# A nanobody against a DUF2283 domain protein: a study of the interface

## The target and its site

The target is a DUF2283 domain-containing protein from Hyphomicrobiales; DUF marks a domain of unknown function. The site is mostly β-strand. Its strands offer small and greasy residues (Ala11, Ala12, Leu33, Leu47, Leu48), the aromatic Tyr13, polar Thr4, Thr25 and Gln27, and acidic Asp6 and Glu46. Nearby loops add Val9, Pro20, Leu23 and the acidic pair Asp30 and Glu31.

The binder is a nanobody, whose loops CDR1, CDR2 and CDR3 do most of the contacting. Both chains are numbered sequentially as shown, not by an antibody scheme. Structures and outcomes alike come from computer models, and no experiment has tested them.

Target sequence: MQVTYDPAVNAAYITLGKEPGELKTVQVSDEVLIDFDANGVIYGIELLDARRQLALENDLELTVEVAGRSLKLPLVVGD

Starting nanobody, the first parent sequence: DVQLVESGGGLVQPGGSLRLSCAASESVFGIGLTAWYRQGPGEQRELVAVIGSNGRAKYADSVKGRFTISRDNAKNMVYLLMSNLRPEDTAVYYCNRFFADPWGQGTQVTVSS

Backbone model:
Amino acid sequence: MQVTYDPAVNAAYITLGKEPGELKTVQVSDEVLIDFDANGVIYGIELLDARRQLALENDLELTVEVAGRSLKLPLVVGD
Amino acid sequence: DVQLVESGGGLVQPGGSLRLSCAASESVFGIGLTAWYRQGPGEQRELVAVIGSNGRAKYADSVKGRFTISRDNAKNMVYLLMSNLRPEDTAVYYCNRFFADPWGQGTQVTVSS
């Protein structure tokens, strides 16, 4: 999983798939879209108001839980 | 592997206009979130405009009101219309999917009197 974020335009992309081929997109809202690969599997998520959609404020933290282990990663948002 | 190819660059006088084009190298359903970037002499590459698959656009402050990004999803084309060009807009302009690594050759825009 990768998050690509550009603060100058306040846009982000959450990449969940591995191979970036052609994409079929479903619009969820004006600022949130889901991209599917050719097999109908989610490839990624387009975020066009990233600060609001990801609640990017001070002290934002990502928790990853795998096999009963937790890892907390602070997210730093540049201006 | 979908490739994007930039075109439409050239030499233009200050205050002029130029439209850049970004084409997918093959026929596909779509290319997703797409952006224009630029890299001036001795500078780092910077994003100037982004457009979602739904056509919603966002702009860097340095180009707001002067540049317009648009797309034609039926043709898998993305465009950048540049107006009121200034010498500081001189750069190689790149079109890329927001999440992708491979970069094209770019298209040179030179604003000079």

## The second loop and the tip of the third

The first design combined glycine 52 to alanine, serine 53 to threonine and phenylalanine 99 to histidine. Computed binding went up, and it became the parent sequence. Ala52 now packed against the target's Leu48, which Gly52 had only grazed. Thr53 kept its hydrogen bonds to the target's Glu46 but lost the one to Thr25. At position 99, the phenylalanine had lain against the target's Tyr13, Pro20, Leu23 and Tyr43; the histidine instead met Thr4 and hydrogen-bonded to Asp6. A polar ring probably suits that acidic neighbor, though the three substitutions came together.

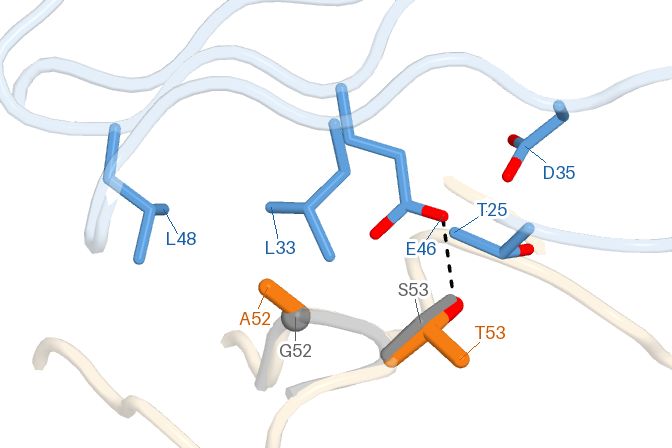
Serine 53 to threonine and glycine 52 to alanine near the target's Thr25, Leu33, Asp35, Glu46 and Leu48, with old side chains gray, new ones orange and target residues blue. Only one of the repeated predictions is pictured each time, with dashes for its possible hydrogen bonds; a bond that most other predictions lack is treated as absent in the text.

The next design carried threonine 53 to glycine, asparagine 54 to histidine and histidine 99 to asparagine. Computed binding went down, so the parent sequence stayed. Gly53 kept only a backbone hydrogen bond to the target's Glu46. His54 still touched the target's Gln27 and Leu33, but Asn54's hydrogen bonds to Gln27 and to the backbone of Asp30 were gone. Asn99 reached Thr4 but no longer Asp6. The likely cause is this shared loss of polar contacts.

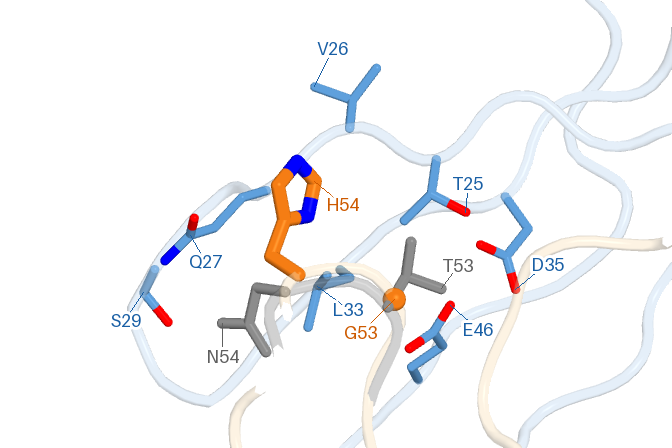
Asparagine 54 to histidine and threonine 53 to glycine, with the target's Thr25, Gln27, Leu33 and Glu46 among the residues drawn.

## The first loop beside the second

Four substitutions followed: isoleucine 31 to histidine, threonine 34 to valine, arginine 56 to asparagine and lysine 58 to arginine. Computed binding went up, and this design became the new parent sequence. Ile31 had made no steady contact; His31 packed against the target's Leu23 and Lys24 and hydrogen-bonded to Thr25 and the backbone of Leu23. Arg56 had formed a salt bridge with the target's Asp30, whereas Asn56 kept just a hydrogen bond to that residue's backbone. Arg58 held Lys58's packing on Val9 and Leu48 and added a salt bridge with Glu31. Position 34 touched nothing before or after. The gain may reflect His31's new contacts, with a positive charge still facing the acidic loop.

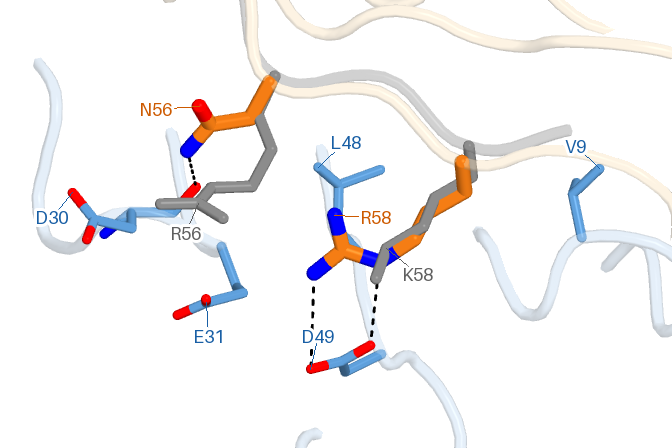
Lysine 58 to arginine and arginine 56 to asparagine beside the target's Val9, Asp30, Glu31, Leu48 and Asp49.

## The third loop over the strands

The next design joined glycine 32 to leucine, tyrosine 59 to aspartate, phenylalanine 98 to leucine and histidine 99 to lysine. Computed binding fell sharply, and the parent sequence was kept. Leu32 packed on the target's Tyr13, Leu23 and Tyr43, but Gly32's backbone hydrogen bond to Glu46 disappeared. Phe98 had covered Thr4, Asp6, Ala11, Ala12 and Tyr13; Leu98 held only Thr4 and Ala12. Lys99 lost the hydrogen bond to Asp6, while position 59 merely grazed the target throughout. Leucine, smaller and without a ring, probably covers this surface less well.

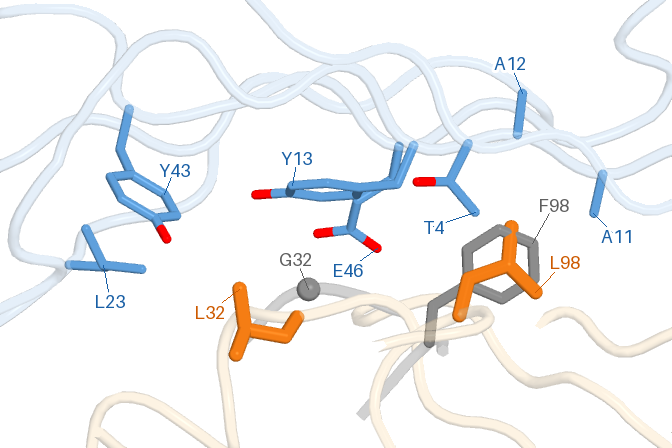
Phenylalanine 98 to leucine and glycine 32 to leucine around the target's Thr4, Ala11, Ala12, Tyr13, Leu23, Tyr43 and Glu46.

Another design brought together threonine 53 to asparagine, phenylalanine 98 to leucine and histidine 99 to asparagine. Its computed binding went down, leaving the parent sequence in place. Asn53 lost the side-chain hydrogen bond to the target's Glu46 but kept the backbone one. Leu98 gave up Asp6 and Ala11, and Asn99 again touched Thr4 without reaching Asp6. Thinner contact around Asp6 is a plausible reason, but the substitutions cannot be separated.

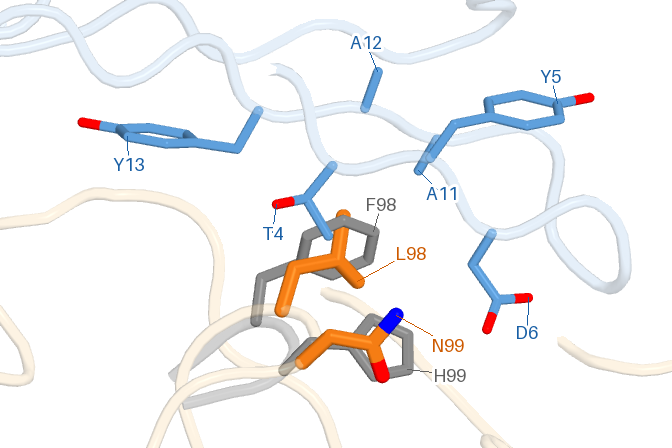
Phenylalanine 98 to leucine and histidine 99 to asparagine over the target's Thr4, Tyr5, Asp6, Ala11, Ala12 and Tyr13.

## The middle of the first loop

Next came glycine 32 to leucine, leucine 33 to aspartate, threonine 53 to leucine and arginine 58 to glycine. Computed binding dropped steeply, and the parent sequence remained. There, the binder's Leu33 packed on the target's Tyr13 and Glu46, Thr53 hydrogen-bonded to Glu46, and Arg58 paired with Glu31. The model found no reliable placement for the new design, so its contacts cannot be read. Asp33 would probably bring unwelcome negative charge toward Glu46.

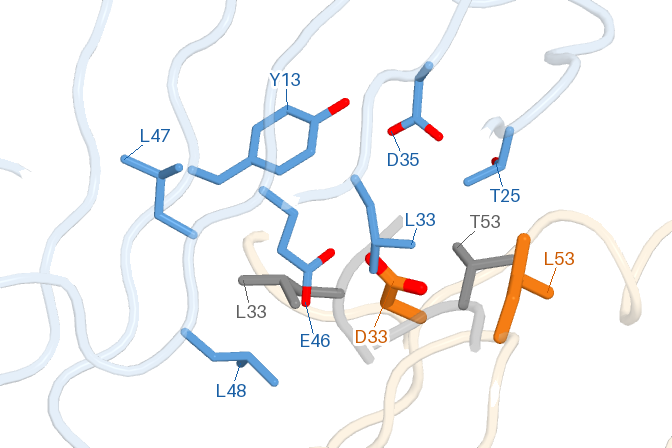
Leucine 33 to aspartate and threonine 53 to leucine near the target's Tyr13, Thr25, Leu33, Asp35, Glu46, Leu47 and Leu48.

A further design held glycine 32 to histidine, leucine 33 to tyrosine, asparagine 54 to valine and arginine 97 to isoleucine. Computed binding went far down; the parent sequence did not change. Before, Asn54 had hydrogen-bonded to the target's Gln27 and the backbone of Asp30, while Arg97 had only brushed Pro20. No dependable new pose emerged. Valine's side chain cannot replace asparagine's hydrogen bonds, which may be part of the cost.

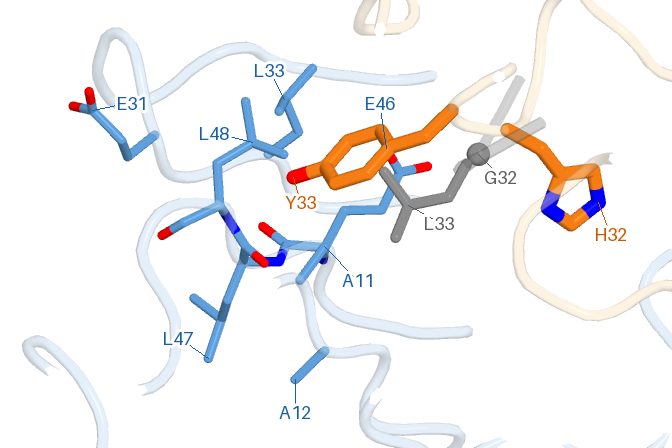
Leucine 33 to tyrosine and glycine 32 to histidine, with the target's Ala11, Ala12, Glu31, Leu33, Glu46, Leu47 and Leu48.

Then glycine 32 to leucine was combined with asparagine 54 to glycine and tyrosine 59 to glutamate. Computed binding again went down by a large margin, and the parent sequence stood. Leu32 packed on the target's Leu23 and Tyr43 without the former backbone hydrogen bond to Glu46. Gly54 scarcely met Gln27 and Leu33, and Glu59 had only slight contact with Val9. The missing side chain at 54 probably mattered, since its hydrogen bonds went with it.

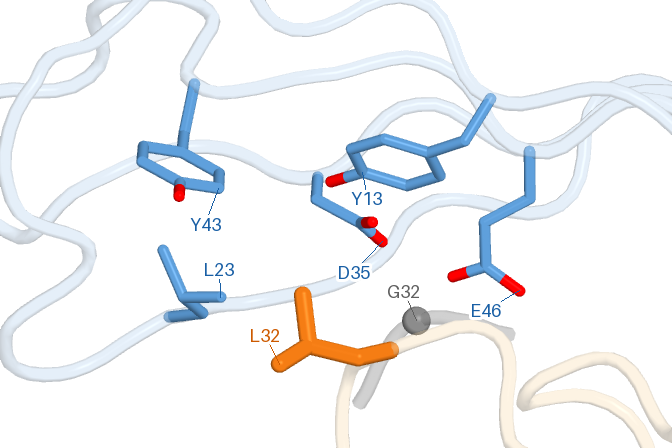
Glycine 32 to leucine among the target's Tyr13, Leu23, Asp35, Tyr43 and Glu46.

## Around the target's Thr25 and Asp6

This design carried histidine 31 to isoleucine, threonine 53 to serine and histidine 99 to phenylalanine, restoring three starting residues. Computed binding went down, and the parent sequence was retained. Ile31 just skimmed the target's Leu23, losing the histidine's hydrogen bonds. Ser53 bonded to both Thr25 and Glu46, so its contacts do not explain the decline. Phe99 returned to Tyr13, Pro20, Leu23 and Tyr43, giving up Asp6. Losing two polar rings at polar spots is the likelier cause.

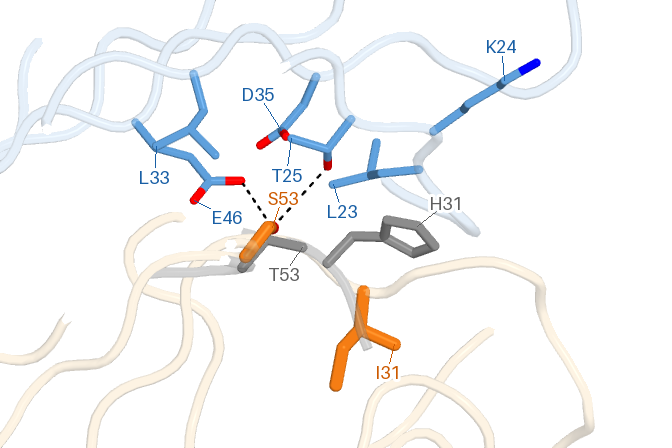
Threonine 53 to serine and histidine 31 to isoleucine near the target's Leu23, Lys24, Thr25, Leu33, Asp35 and Glu46.

## Leucine 33 and its neighbors

The next set was glycine 32 to glutamate, leucine 33 to threonine, asparagine 56 to glutamine and phenylalanine 98 to tyrosine. Computed binding fell heavily, with the parent sequence unchanged. Leu33 had packed on the target's Tyr13 and Glu46, and Asn56 had hydrogen-bonded to the backbone of Asp30. The new design had no trustworthy pose to compare. Threonine, smaller and more polar than leucine, may fill the space beside Tyr13 poorly.

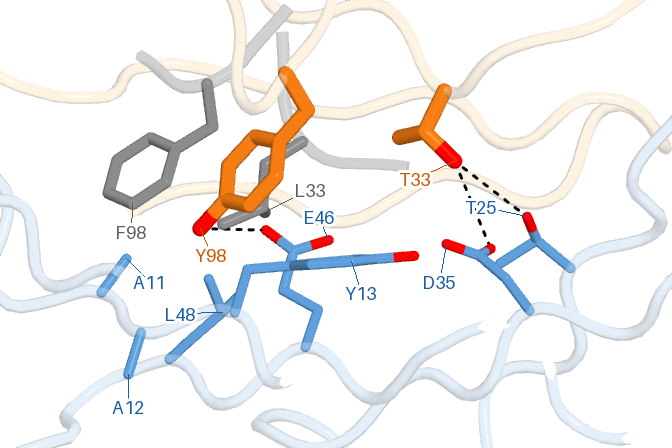
Phenylalanine 98 to tyrosine and leucine 33 to threonine around the target's Ala11, Ala12, Tyr13, Thr25, Asp35, Glu46 and Leu48.

Glycine 32 to glutamate also appeared with leucine 33 to phenylalanine and valine 50 to isoleucine. Computed binding went down, and the parent sequence carried on. Phe33 widened its packing to the target's Ala11, Tyr13, Glu46, Leu47 and Leu48, and Ile50 added Ala11 to Val9. Yet Gly32's backbone hydrogen bond to Glu46 vanished, as did His31's bond to Thr25. Added negative charge at position 32, near Glu46, may have outweighed the extra packing.

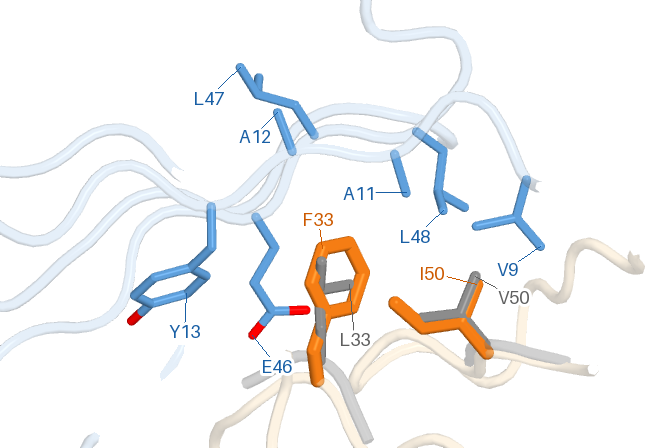
Leucine 33 to phenylalanine and valine 50 to isoleucine against the target's Val9, Ala11, Ala12, Tyr13, Glu46, Leu47 and Leu48.

Another four arrived together: glycine 32 to arginine, asparagine 56 to serine, arginine 97 to lysine and phenylalanine 98 to alanine. Computed binding sank far below that of the parent sequence, which was kept. Phe98's broad packing, from the target's Thr4 to Tyr13, was the largest contact at stake. No firm pose shows what replaced it, but alanine is probably too small to cover the same area.

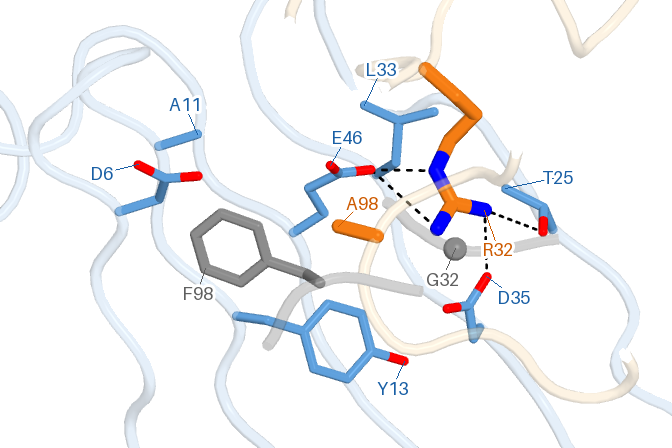
Phenylalanine 98 to alanine and glycine 32 to arginine near the target's Asp6, Ala11, Tyr13, Thr25, Leu33, Asp35 and Glu46.

The following design paired leucine 33 to methionine and valine 50 to leucine with alanine 52 to tyrosine and alanine 57 to tyrosine. Computed binding went down greatly, and the parent sequence held. Ala52 had packed on the target's Leu48, Ala57 had barely met it, and Val50 had rested on Val9. The binder's new position was unclear. Two large tyrosines in place of alanines may simply have been too bulky.

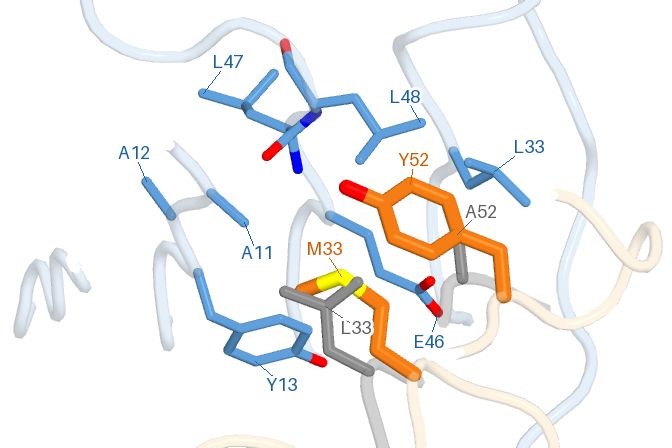
Leucine 33 to methionine and alanine 52 to tyrosine, with the target's Ala11, Ala12, Tyr13, Leu33, Glu46, Leu47 and Leu48.

Next were leucine 33 to isoleucine, valine 50 to proline, alanine 52 to lysine and threonine 53 to asparagine. Computed binding plunged, so the parent sequence was not replaced. All four positions had touched the target, but the model could not place the altered binder with confidence. Lysine is much larger than alanine and charged, a doubtful match for the greasy Leu48.

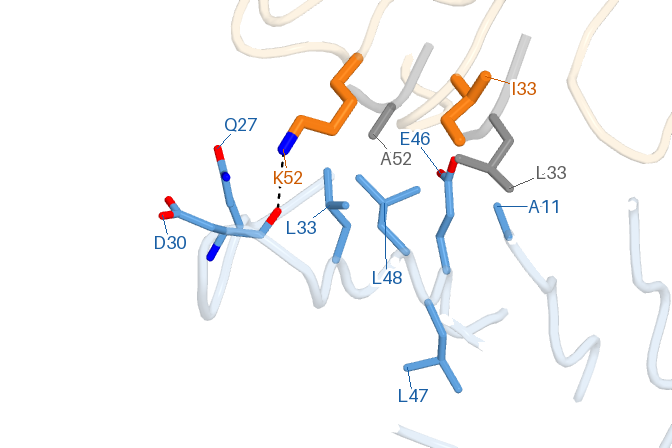
Leucine 33 to isoleucine and alanine 52 to lysine near the target's Ala11, Gln27, Asp30, Leu33, Glu46, Leu47 and Leu48.

## The outer edge of the first loop

Here valine 28 to threonine joined histidine 31 to arginine, arginine 58 to tyrosine and phenylalanine 98 to tyrosine. Computed binding went sharply down, and the parent sequence persisted. Val28 had packed on the target's Pro20, and Arg58 had held its salt bridge with Glu31. The resulting pose was too uncertain to interpret. Uncharged tyrosine at 58 cannot form that salt bridge, which may have contributed.

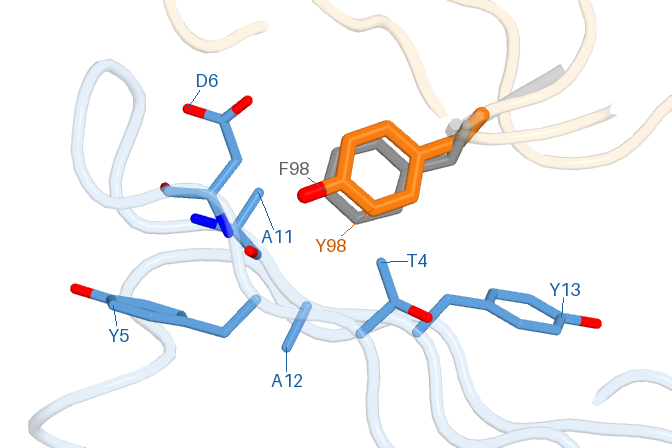
Phenylalanine 98 to tyrosine, with the variant laid onto the earlier design's pose, beside the target's Thr4, Tyr5, Asp6, Ala11, Ala12 and Tyr13.

Histidine 31 to phenylalanine was then tried with leucine 33 to valine and alanine 57 to valine. Computed binding went down by a wide margin, and the parent sequence survived. The contacts of the new design could not be resolved. Phenylalanine's side chain cannot supply His31's hydrogen bonds to the target's Thr25 and the backbone of Leu23, a possible reason for the fall.

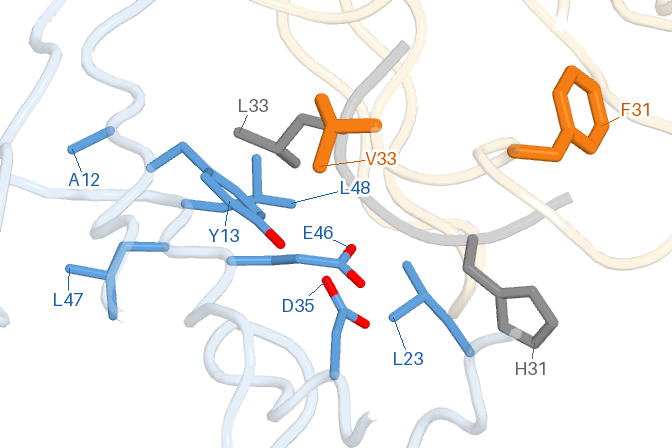
Leucine 33 to valine and histidine 31 to phenylalanine, with the variant laid onto the earlier design's pose, near the target's Ala12, Tyr13, Leu23, Asp35, Glu46, Leu47 and Leu48.

## The final sequence

The best design was the one that introduced His31, Val34, Asn56 and Arg58 on top of Ala52, Thr53 and His99. Its computed binding was far above that of the starting nanobody, and its modelled interface was confident.

Final sequence: DVQLVESGGGLVQPGGSLRLSCAASESVFGHGLVAWYRQGPGEQRELVAVIATNGNARYADSVKGRFTISRDNAKNMVYLLMSNLRPEDTAVYYCNRFHADPWGQGTQVTVSS

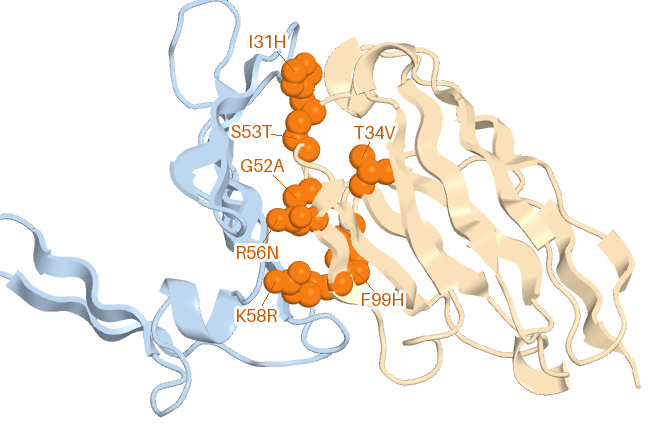
The whole final complex, with the target pale blue, the binder pale orange and the side chains that differ from the start shown as orange spheres.

## What this target wants from a binder

The predictions favor a greasy center ringed by polar contacts. In the binder, Phe98 covers the target's strands from Thr4 to Tyr13, and leucine, alanine and tyrosine all appeared only in losing designs. Leu33 beside the target's Tyr13 and Glu46 outlasted every alternative, larger or smaller, greasy or polar. Val50 and Ala52 favor modest, nonpolar side chains.

Around that center, His31, Thr53, Asn54 and His99 supply hydrogen bonds to the target's Thr25, Glu46, Gln27 and Asp6, among others. Asn56 adds one to the backbone of Asp30, and Arg58 answers the acidic Glu31. Gly32 is best left alone: leucine, histidine, glutamate and arginine there all came with lower computed binding.

What the predictions advise against is added negative charge near Glu46, bulk at position 52, and the loss of polar side chains at 31, 54 and 99. These lessons keep some doubt, because every substitution was tested in company and many losing designs had no reliable pose.